Side-chain swaps in a minibinder against an HTH hxlR-type protein

The target is an HTH hxlR-type domain-containing protein from Bacteroidota.

Target sequence: MKEKEPGNTECPLHSSKVLLSIGDALEAVNGKWRMKIIAVLLDEPKRFREISVLIGQITDRMLSIELKKLETNLLVRRTSKYSAQAEYELTDHGKSLKPLITELINWGEIHREKVIGSLKGE

Starting binder sequence: SMAGLSRYERVEVLAVELDKTYEKADEPDAIEKAKKAVEKFVKENPGFEKILPDFLKIVKENAGDEASIILMLAYSKLDRLVDALKAAQ

Structure prediction before any mutation:
């Protein structure tokens, strides 16, 4: 038959270990809001209301749920030591996502230009 | 002691108390402990009576959610009140 030899690794992205790693990453940062929350925290800690305003159109309930998930995934921590102004900030682990977010932004801009260019060129 | 604290500083103390309940939100009585802290605050600080019904509204409207979600919402409301009180000084 046309099946490959034992140990065939013609594409490293098809190994079960690689796909598990992709799954783990998506579980941590997937969703409509999580990467945006991480992005608005890249420069400095922010209060709940500041995050809500910067993202826009997110409800307080949804922001609370997403922030809790980010805390559970060790990407964000809540800093109560800033007086009564509890702030949210990226952990070192959360900051390590900056290259990924940068690439996501770059790809998103290219994708938008491709879609807009297709509409105008048609 | 809250003696000599401004109005916003008193709310800051309550906000810190709620922050502490958030740290223990996995405990089964976390919401009841937060409620008791709010009740004590309102009893000891005339002029803040609305804080308790506002807290209870958050608990009711988010029944079924994890306690950590409810407590984060309650904290956020107190944080906004602190800002409003500071602006009024």
């Amino acid at each position: 038959m046309k099946e490959k030899e034992p140990g065939n690794t013609e594409c490293p992205l098809h190994s079960s270990k690689v796909l598990l790693s992709i799954g783990d990453a998506l579980e941590a940062v997937n969703g409509k809001w999580r990467m945006k929350i991480i992005a608005v925290l890249l420069d400095e800690p922010k209060r709940f209301r500041e995050i809500s305003v910067l993202i826009g159109q997110i409800t307080d309930r949804m922001l609370s749920i997403e922030l809790k998930k980010l805390e559970t995934n060790l990407l964000v921590r809540r800093t109560s030591k800033y007086s009564a102004q509890a702030e949210y900030e990226l952990t070192d682990h959360g900051k390590s996502l900056k290259p990924l977010i940068t690439e996501l932004i770059n790809w998103g801009e290219i994708h938008r230009e491709k879609v807009i260019g297709s509409l105008k060129g048609e | 002691s809250m003696a000599g604290l401004s109005r916003y500083e008193r709310v800051e103390v309550l906000a810190v108390e709620l922050d502490k309940t958030y740290e223990k939100a996995d405990e089964p009585d976390a919401i009841e402990k937060a409620k008791k802290a709010v009740e004590k605050f309102v009893k000891e600080n005339p002029g803040f009576e609305k804080i308790l019904p506002d807290f209870l509204k958050i608990v009711k409207e988010n029944a079924g959610d994890e306690a950590s979600i409810i407590l984060m919402l309650a904290y956020s409301k107190l944080d906004r009140l602190v800002d409003a009180l500071k602006a009024a000084q």

All structures and outcomes here are computed predictions about the interface, not measurements.

1. Asp79Trp alters binder helix 4, whose contacts are unknown because the starting design has no reliable placement on the target. Is the predicted effect on affinity enhancing, neutral or detrimental? Detrimental. The mutant cannot be placed either, so no contacts explain the result. The starting design remains the reference, the best so far, on which each mutant is built.

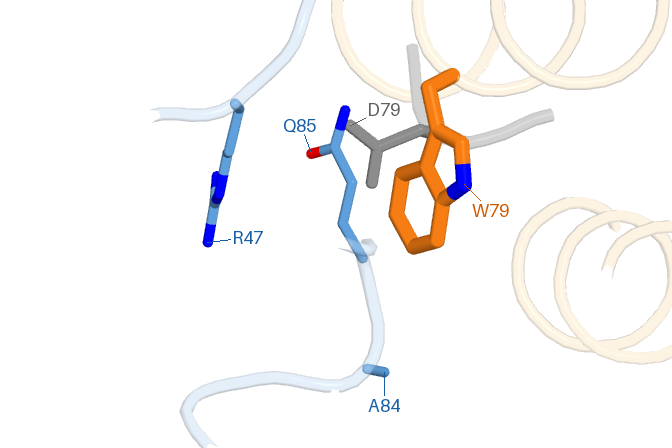
Asp79Trp near target Arg47, Ala84 and Gln85, with the old side chain gray, the new one orange and target residues blue. In every panel, a dashed line is a polar contact in that particular model; the text goes by what most predictions agree on, which may be fewer bonds.

2. Ala15Met lengthens a helix 1 residue with no known contacts. Is the predicted binder stronger, weaker or unchanged? Stronger, and it becomes the reference. The binder now docks in a defined way, with Met15 against target Ala84. The longer nonpolar side chain probably reaches a loop that alanine cannot.

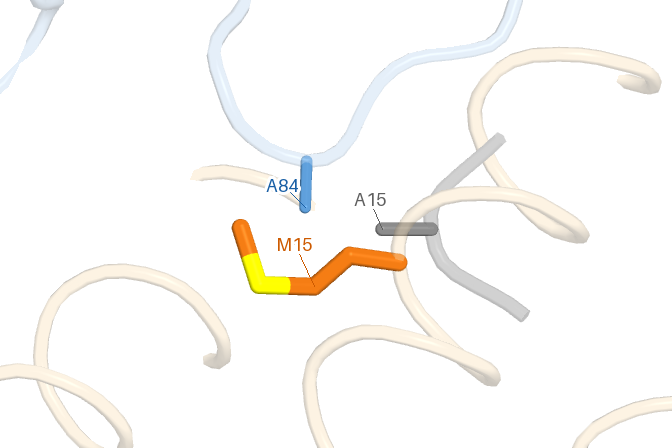
Ala15Met beside target Ala84.

3. Asp19Glu and Leu73Val come together. In helix 1, Asp19 forms a salt bridge with target Arg78 and hydrogen bonds to the backbone of target Tyr82 and Ser83. In helix 4, Leu73 rests on target Asp60, Arg61 and Ser64. Does the pair strengthen or weaken the modelled complex? It weakens it greatly, leaving no dependable pose. Glutamate may overreach or valine may leave a gap, but their effects cannot be separated.

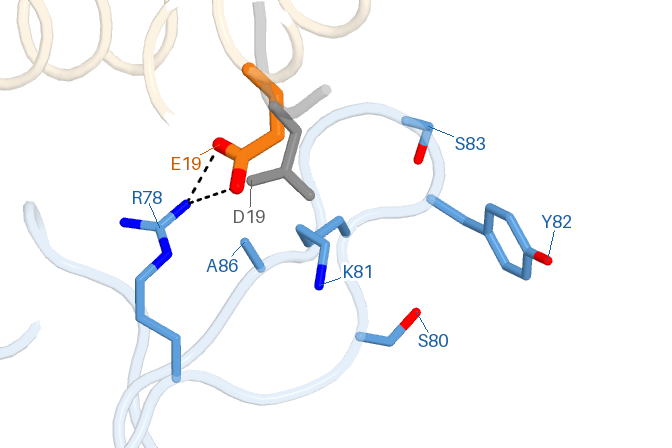
Asp19Glu near target Arg78, Tyr82 and Ser83.

4. Asp79Trp returns, now with Met15 present and Asp79 salt-bridged to target Arg47. Is the expected effect on affinity enhancing, neutral or detrimental? Strongly detrimental. The docking becomes uncertain, suggesting that this reference needs its acid beside the target's arginine.

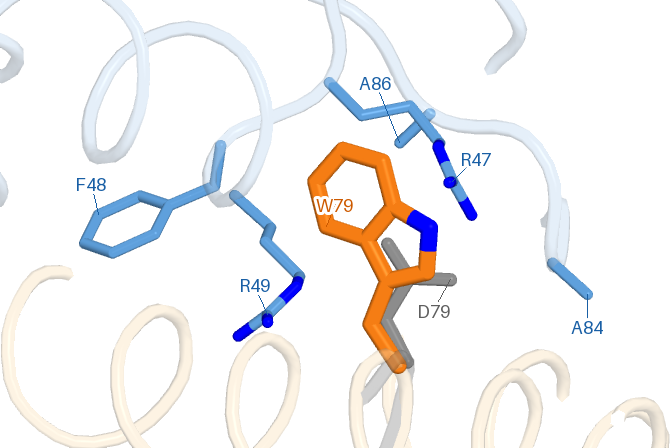
Asp79Trp laid onto the earlier design's pose, near target Arg47, Phe48 and Arg49.

5. Lys20Glu and Ser68Glu replace a helix 1 residue touching target Tyr82 and a helix 4 residue touching target Lys68. Which prediction fits: stronger binder, weaker binder or no change? A much weaker binder, with no settled position. Offering the target's lysine an acid is evidently not enough, though either swap could be responsible.

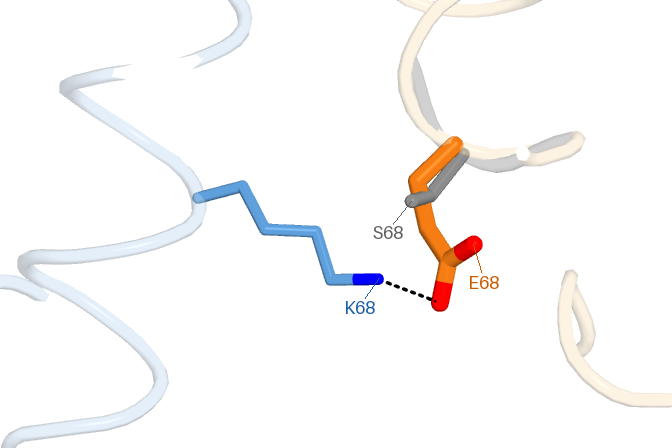
Ser68Glu beside target Lys68.

6. Tyr75Trp enlarges a helix 4 ring that lies against target Ser83, Ala84 and Ala86 and hydrogen bonds to the backbone of Ser83 and Ala86. Does it strengthen or weaken the predicted complex? It weakens it sharply, and no clear pose remains. Tryptophan lacks the hydroxyl and may be too bulky for this loop.

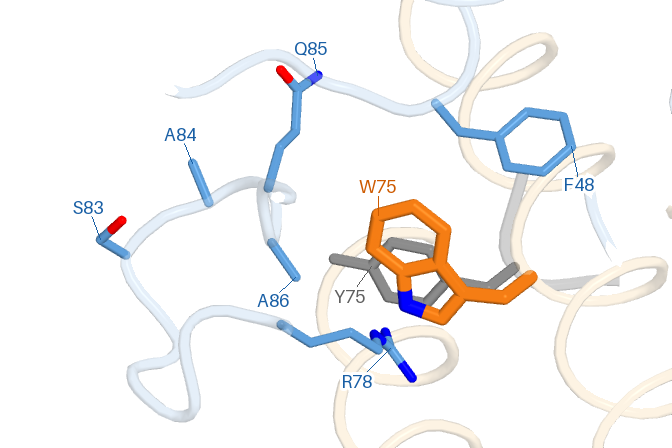
Tyr75Trp near target Ser83, Ala84 and Ala86.

7. Lys50Phe changes a helix 3 residue with no lasting target contact. Is the computed effect on affinity enhancing, neutral or detrimental? Detrimental. Phenylalanine finds no steady partner either, so the contacts do not explain the loss.

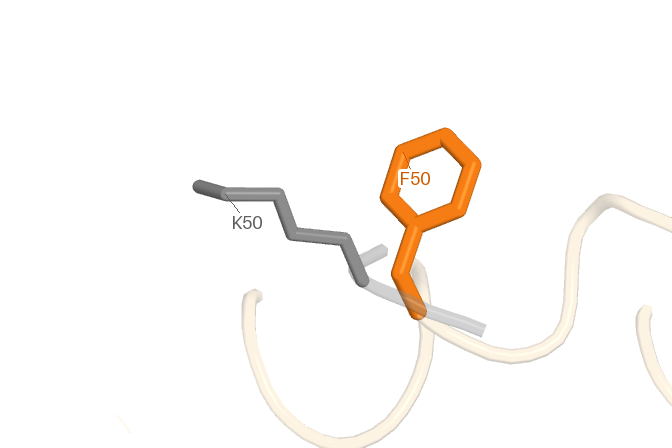
Lys50Phe, with no target residue close enough to draw.

8. Ser76Asp and Asp79Trp both alter helix 4, where Ser76 touches target Phe48 and Asp79 pairs with target Arg47. Is the predicted binder stronger, weaker or unchanged? Much stronger, and both swaps enter the reference. Asp76 keeps the Phe48 contact and forms a salt bridge with target Arg49, despite the nearby negative charge of target Asp60. Trp79 lies against target Arg47, Gln85 and Ala86. Only Asp76 distinguishes this mutant from mutant 4, so its salt bridge plausibly supplies an anchor that frees position 79 for packing.

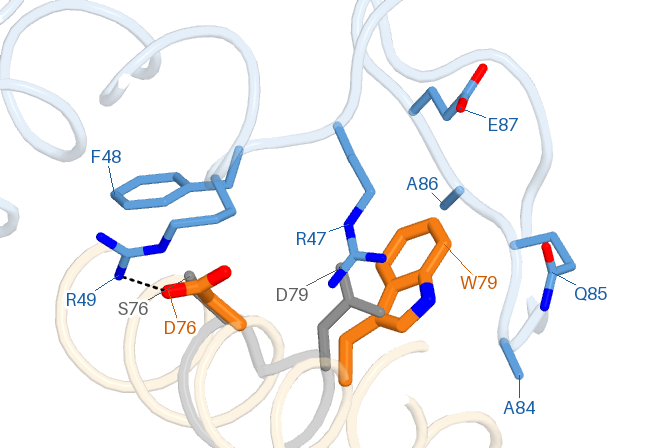
Ser76Asp and Asp79Trp near target Arg47, Phe48, Arg49, Gln85 and Ala86.

9. Arg80His replaces a helix 4 arginine that lies against target Arg49, positive beside positive. Does it strengthen or weaken the modelled complex? It weakens it greatly. His80 loses that contact and only grazes target Arg47. Arginine's packing may be worth more than the repulsion costs.

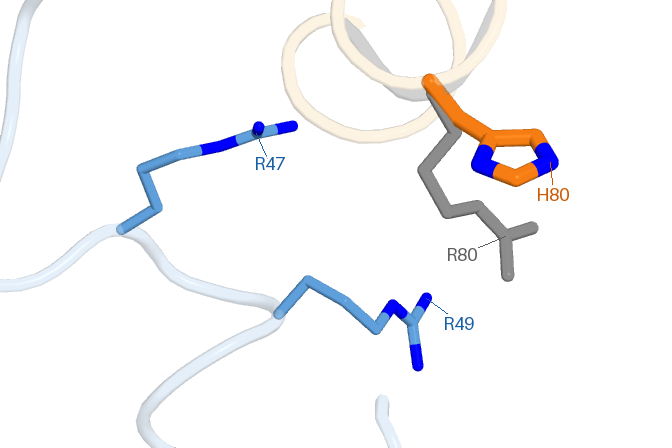
Arg80His near target Arg47 and Arg49.

10. Glu66Asp shortens a binder loop residue that just brushes target Lys68. Is the predicted effect on affinity enhancing, neutral or detrimental? Enhancing, and the swap joins the reference. Asp66 has no steady target partner, and binder Ile69 also loses touch with target Lys68, so the contacts leave the gain unexplained.

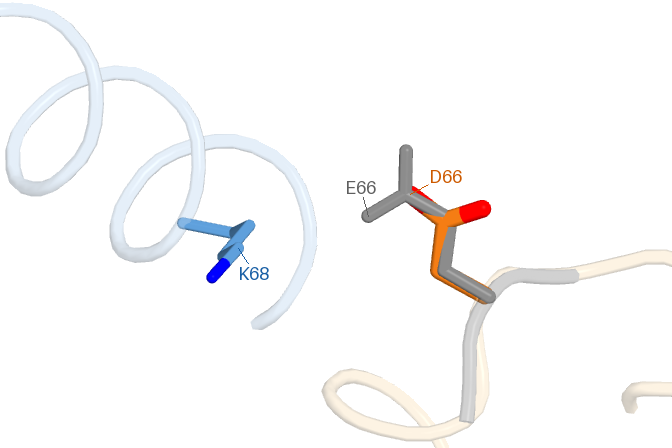
Glu66Asp near target Lys68.

11. Met15Ala trims the side chain resting on target Ala84. Which prediction fits: stronger binder, weaker binder or no change? A much weaker binder. Ala15 makes no lasting contact, binder Glu12 leaves target Ala84, and binder Val16 leaves target Tyr82 and Ser83. New contacts by binder Asp19, Leu73 and Tyr75 do not compensate. Methionine appears to seat this stretch of helix 1 on the target loop.

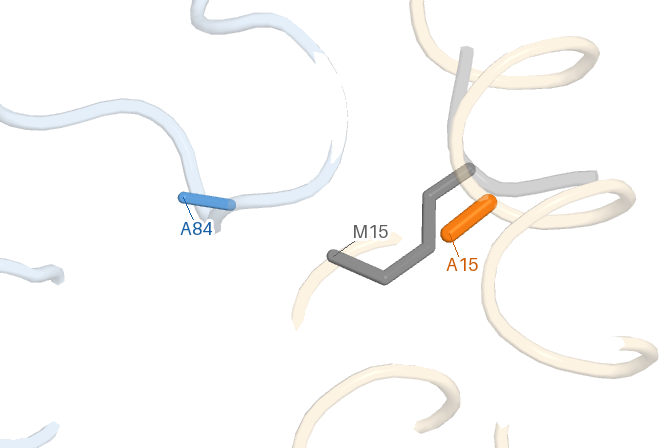
Met15Ala beside target Ala84.

12. Asp76Asn neutralizes the residue that touches target Phe48 and pairs with target Arg49, close to target Asp60. Does it strengthen or weaken the predicted complex? It weakens it severely, and the docking becomes unreliable. Since asparagine is nearly the same size, the negative charge is probably what matters.

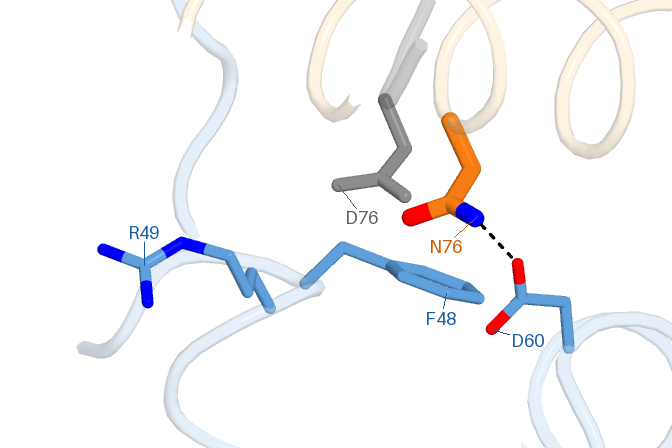
Asp76Asn near target Phe48, Arg49 and Asp60.

13. Ile69Met changes a helix 4 residue nestled against target Ser64 and Ile65. Is the expected effect on affinity enhancing, neutral or detrimental? Strongly detrimental, with no trustworthy pose. Both residues are nonpolar, so the fit to this target helix may depend on isoleucine's compact, branched shape.

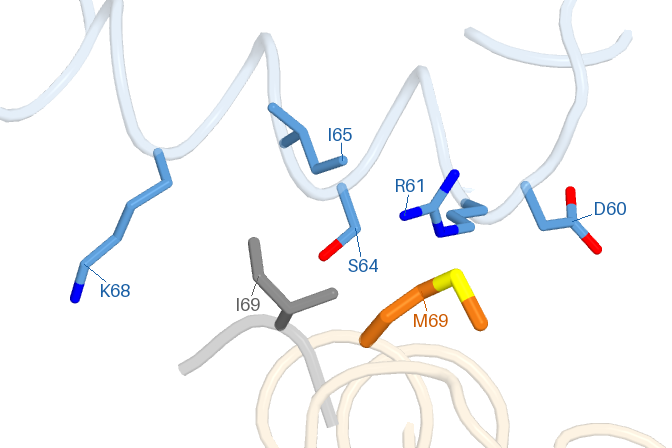
Ile69Met near target Ser64, Ile65 and Lys68.

14. Trp79Asp removes the ring lying on target Arg47, Gln85 and Ala86. Is the predicted binder stronger, weaker or unchanged? Weaker. Asp79 regains the Arg47 salt bridge and hydrogen bonds to Gln85, but binder Met15 loses target Ala84, and binder Val16 loses target Tyr82 and Ser83. With Asp76 present, tryptophan is preferred, perhaps because it helps keep helix 1 seated.

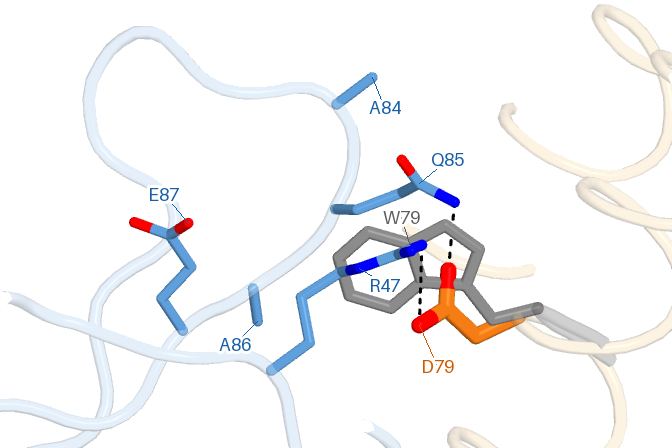
Trp79Asp near target Arg47, Gln85 and Ala86.

15. Ile69Glu puts an acid where isoleucine meets target Ser64 and Ile65. Does it strengthen or weaken the modelled complex? It weakens it greatly, and the binder has no clear placement. Together with the methionine result, this suggests that the site needs both nonpolar character and a particular shape.

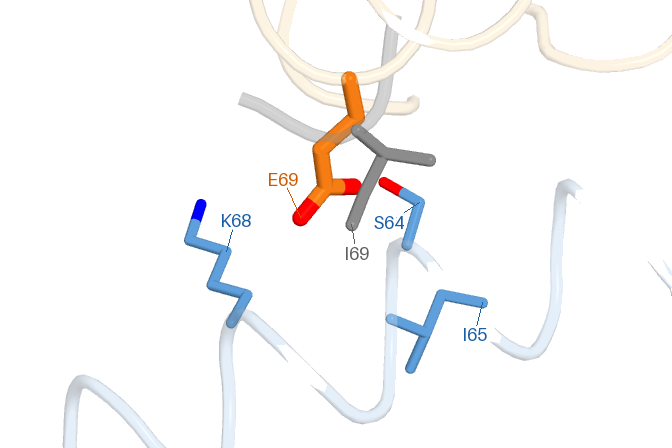
Ile69Glu near target Ser64, Ile65 and Lys68.

16. Asp19Leu replaces the acid that holds target Arg78 and the backbone of target Tyr82 and Ser83. Is the computed effect on affinity enhancing, neutral or detrimental? Strongly detrimental, and a defined pose is lost. Leucine has a similar outline but can form neither the salt bridge nor the hydrogen bonds, which likely explains the drop.

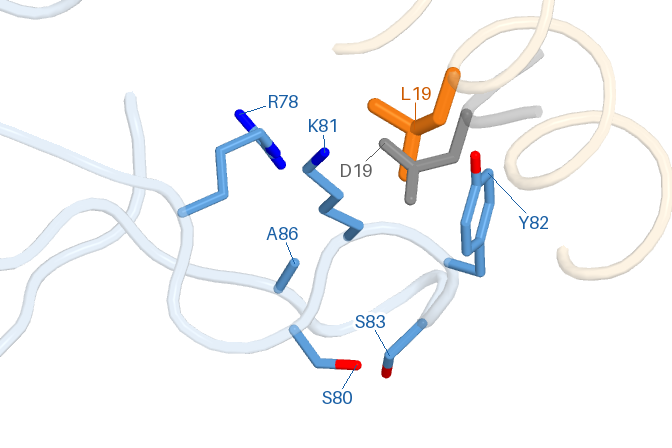
Asp19Leu near target Arg78, Tyr82 and Ser83.

17. Tyr22Leu accompanies Trp79Asp. Tyr22, in helix 1, hydrogen bonds to target Glu71 and leans on target Arg78, while Trp79 covers target Arg47, Gln85 and Ala86. Which prediction fits: stronger binder, weaker binder or no change? A weaker binder. Leu22 keeps the packing without the hydrogen bond, Asp79 engages Arg47 and Gln85, and binder Met15 and Val16 lose the same contacts as in mutant 14. Trp79Asp is unfavorable alone, so the share of Tyr22Leu is unclear.

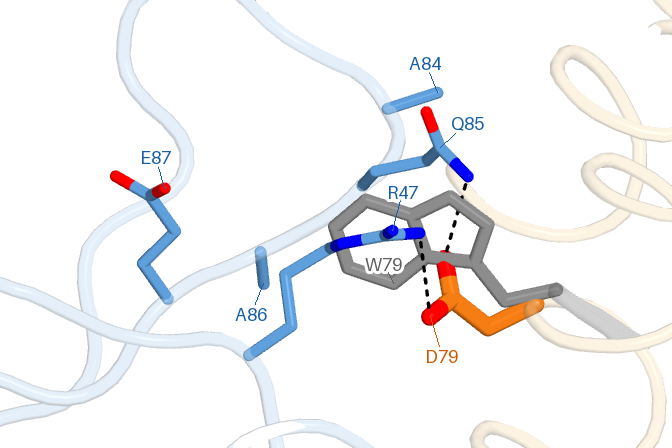
Trp79Asp near target Arg47, Ala84, Gln85 and Ala86.

18. Arg80Lys keeps the positive charge of the residue lying against target Arg49. Does it strengthen or weaken the predicted complex? It weakens it. Lys80 stays near the like charge but no longer packs there. As with histidine, the likely loss is the contact made by arginine's long, flat-ended side chain.

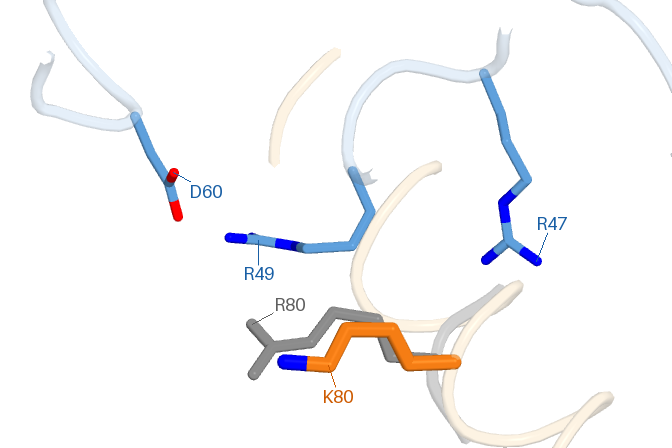
Arg80Lys near target Arg47, Arg49 and Asp60.

The best design overall is mutant 10, which carries Ala15Met, Glu66Asp, Ser76Asp and Asp79Trp. It has a confidently modelled interface and is predicted to bind far better than the starting design.

Final binder sequence: SMAGLSRYERVEVLMVELDKTYEKADEPDAIEKAKKAVEKFVKENPGFEKILPDFLKIVKENAGDDASIILMLAYDKLWRLVDALKAAQ

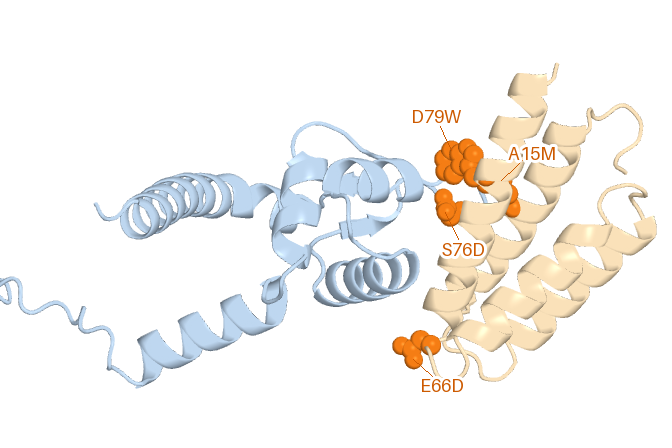
The final complex, with the target pale blue, the binder pale orange and side chains that differ from the start as orange spheres.

The predictions favor a binder that holds the target loop around Tyr82 to Ala86 with helices 1 and 4. Helix 1 does best with methionine at 15, reaching target Ala84, and aspartate at 19, linking target Arg78 to the loop backbone. Helix 4 does best with branched, nonpolar isoleucine at 69 against the target helix, tyrosine at 75 for backbone hydrogen bonds, and both aspartate at 76 and arginine at 80 beside target Arg49. Tryptophan at 79 is favored only once Asp76 is present. Aspartate at 66 and lysine at 50 are preferred for reasons the contacts do not reveal.

The predictions argue against removing the charge at 19 or 76, shrinking 15 or placing an acid at 69. They also warn against assuming that a similar side chain will serve, since Ile69Met, Tyr75Trp and Arg80Lys all lower predicted binding.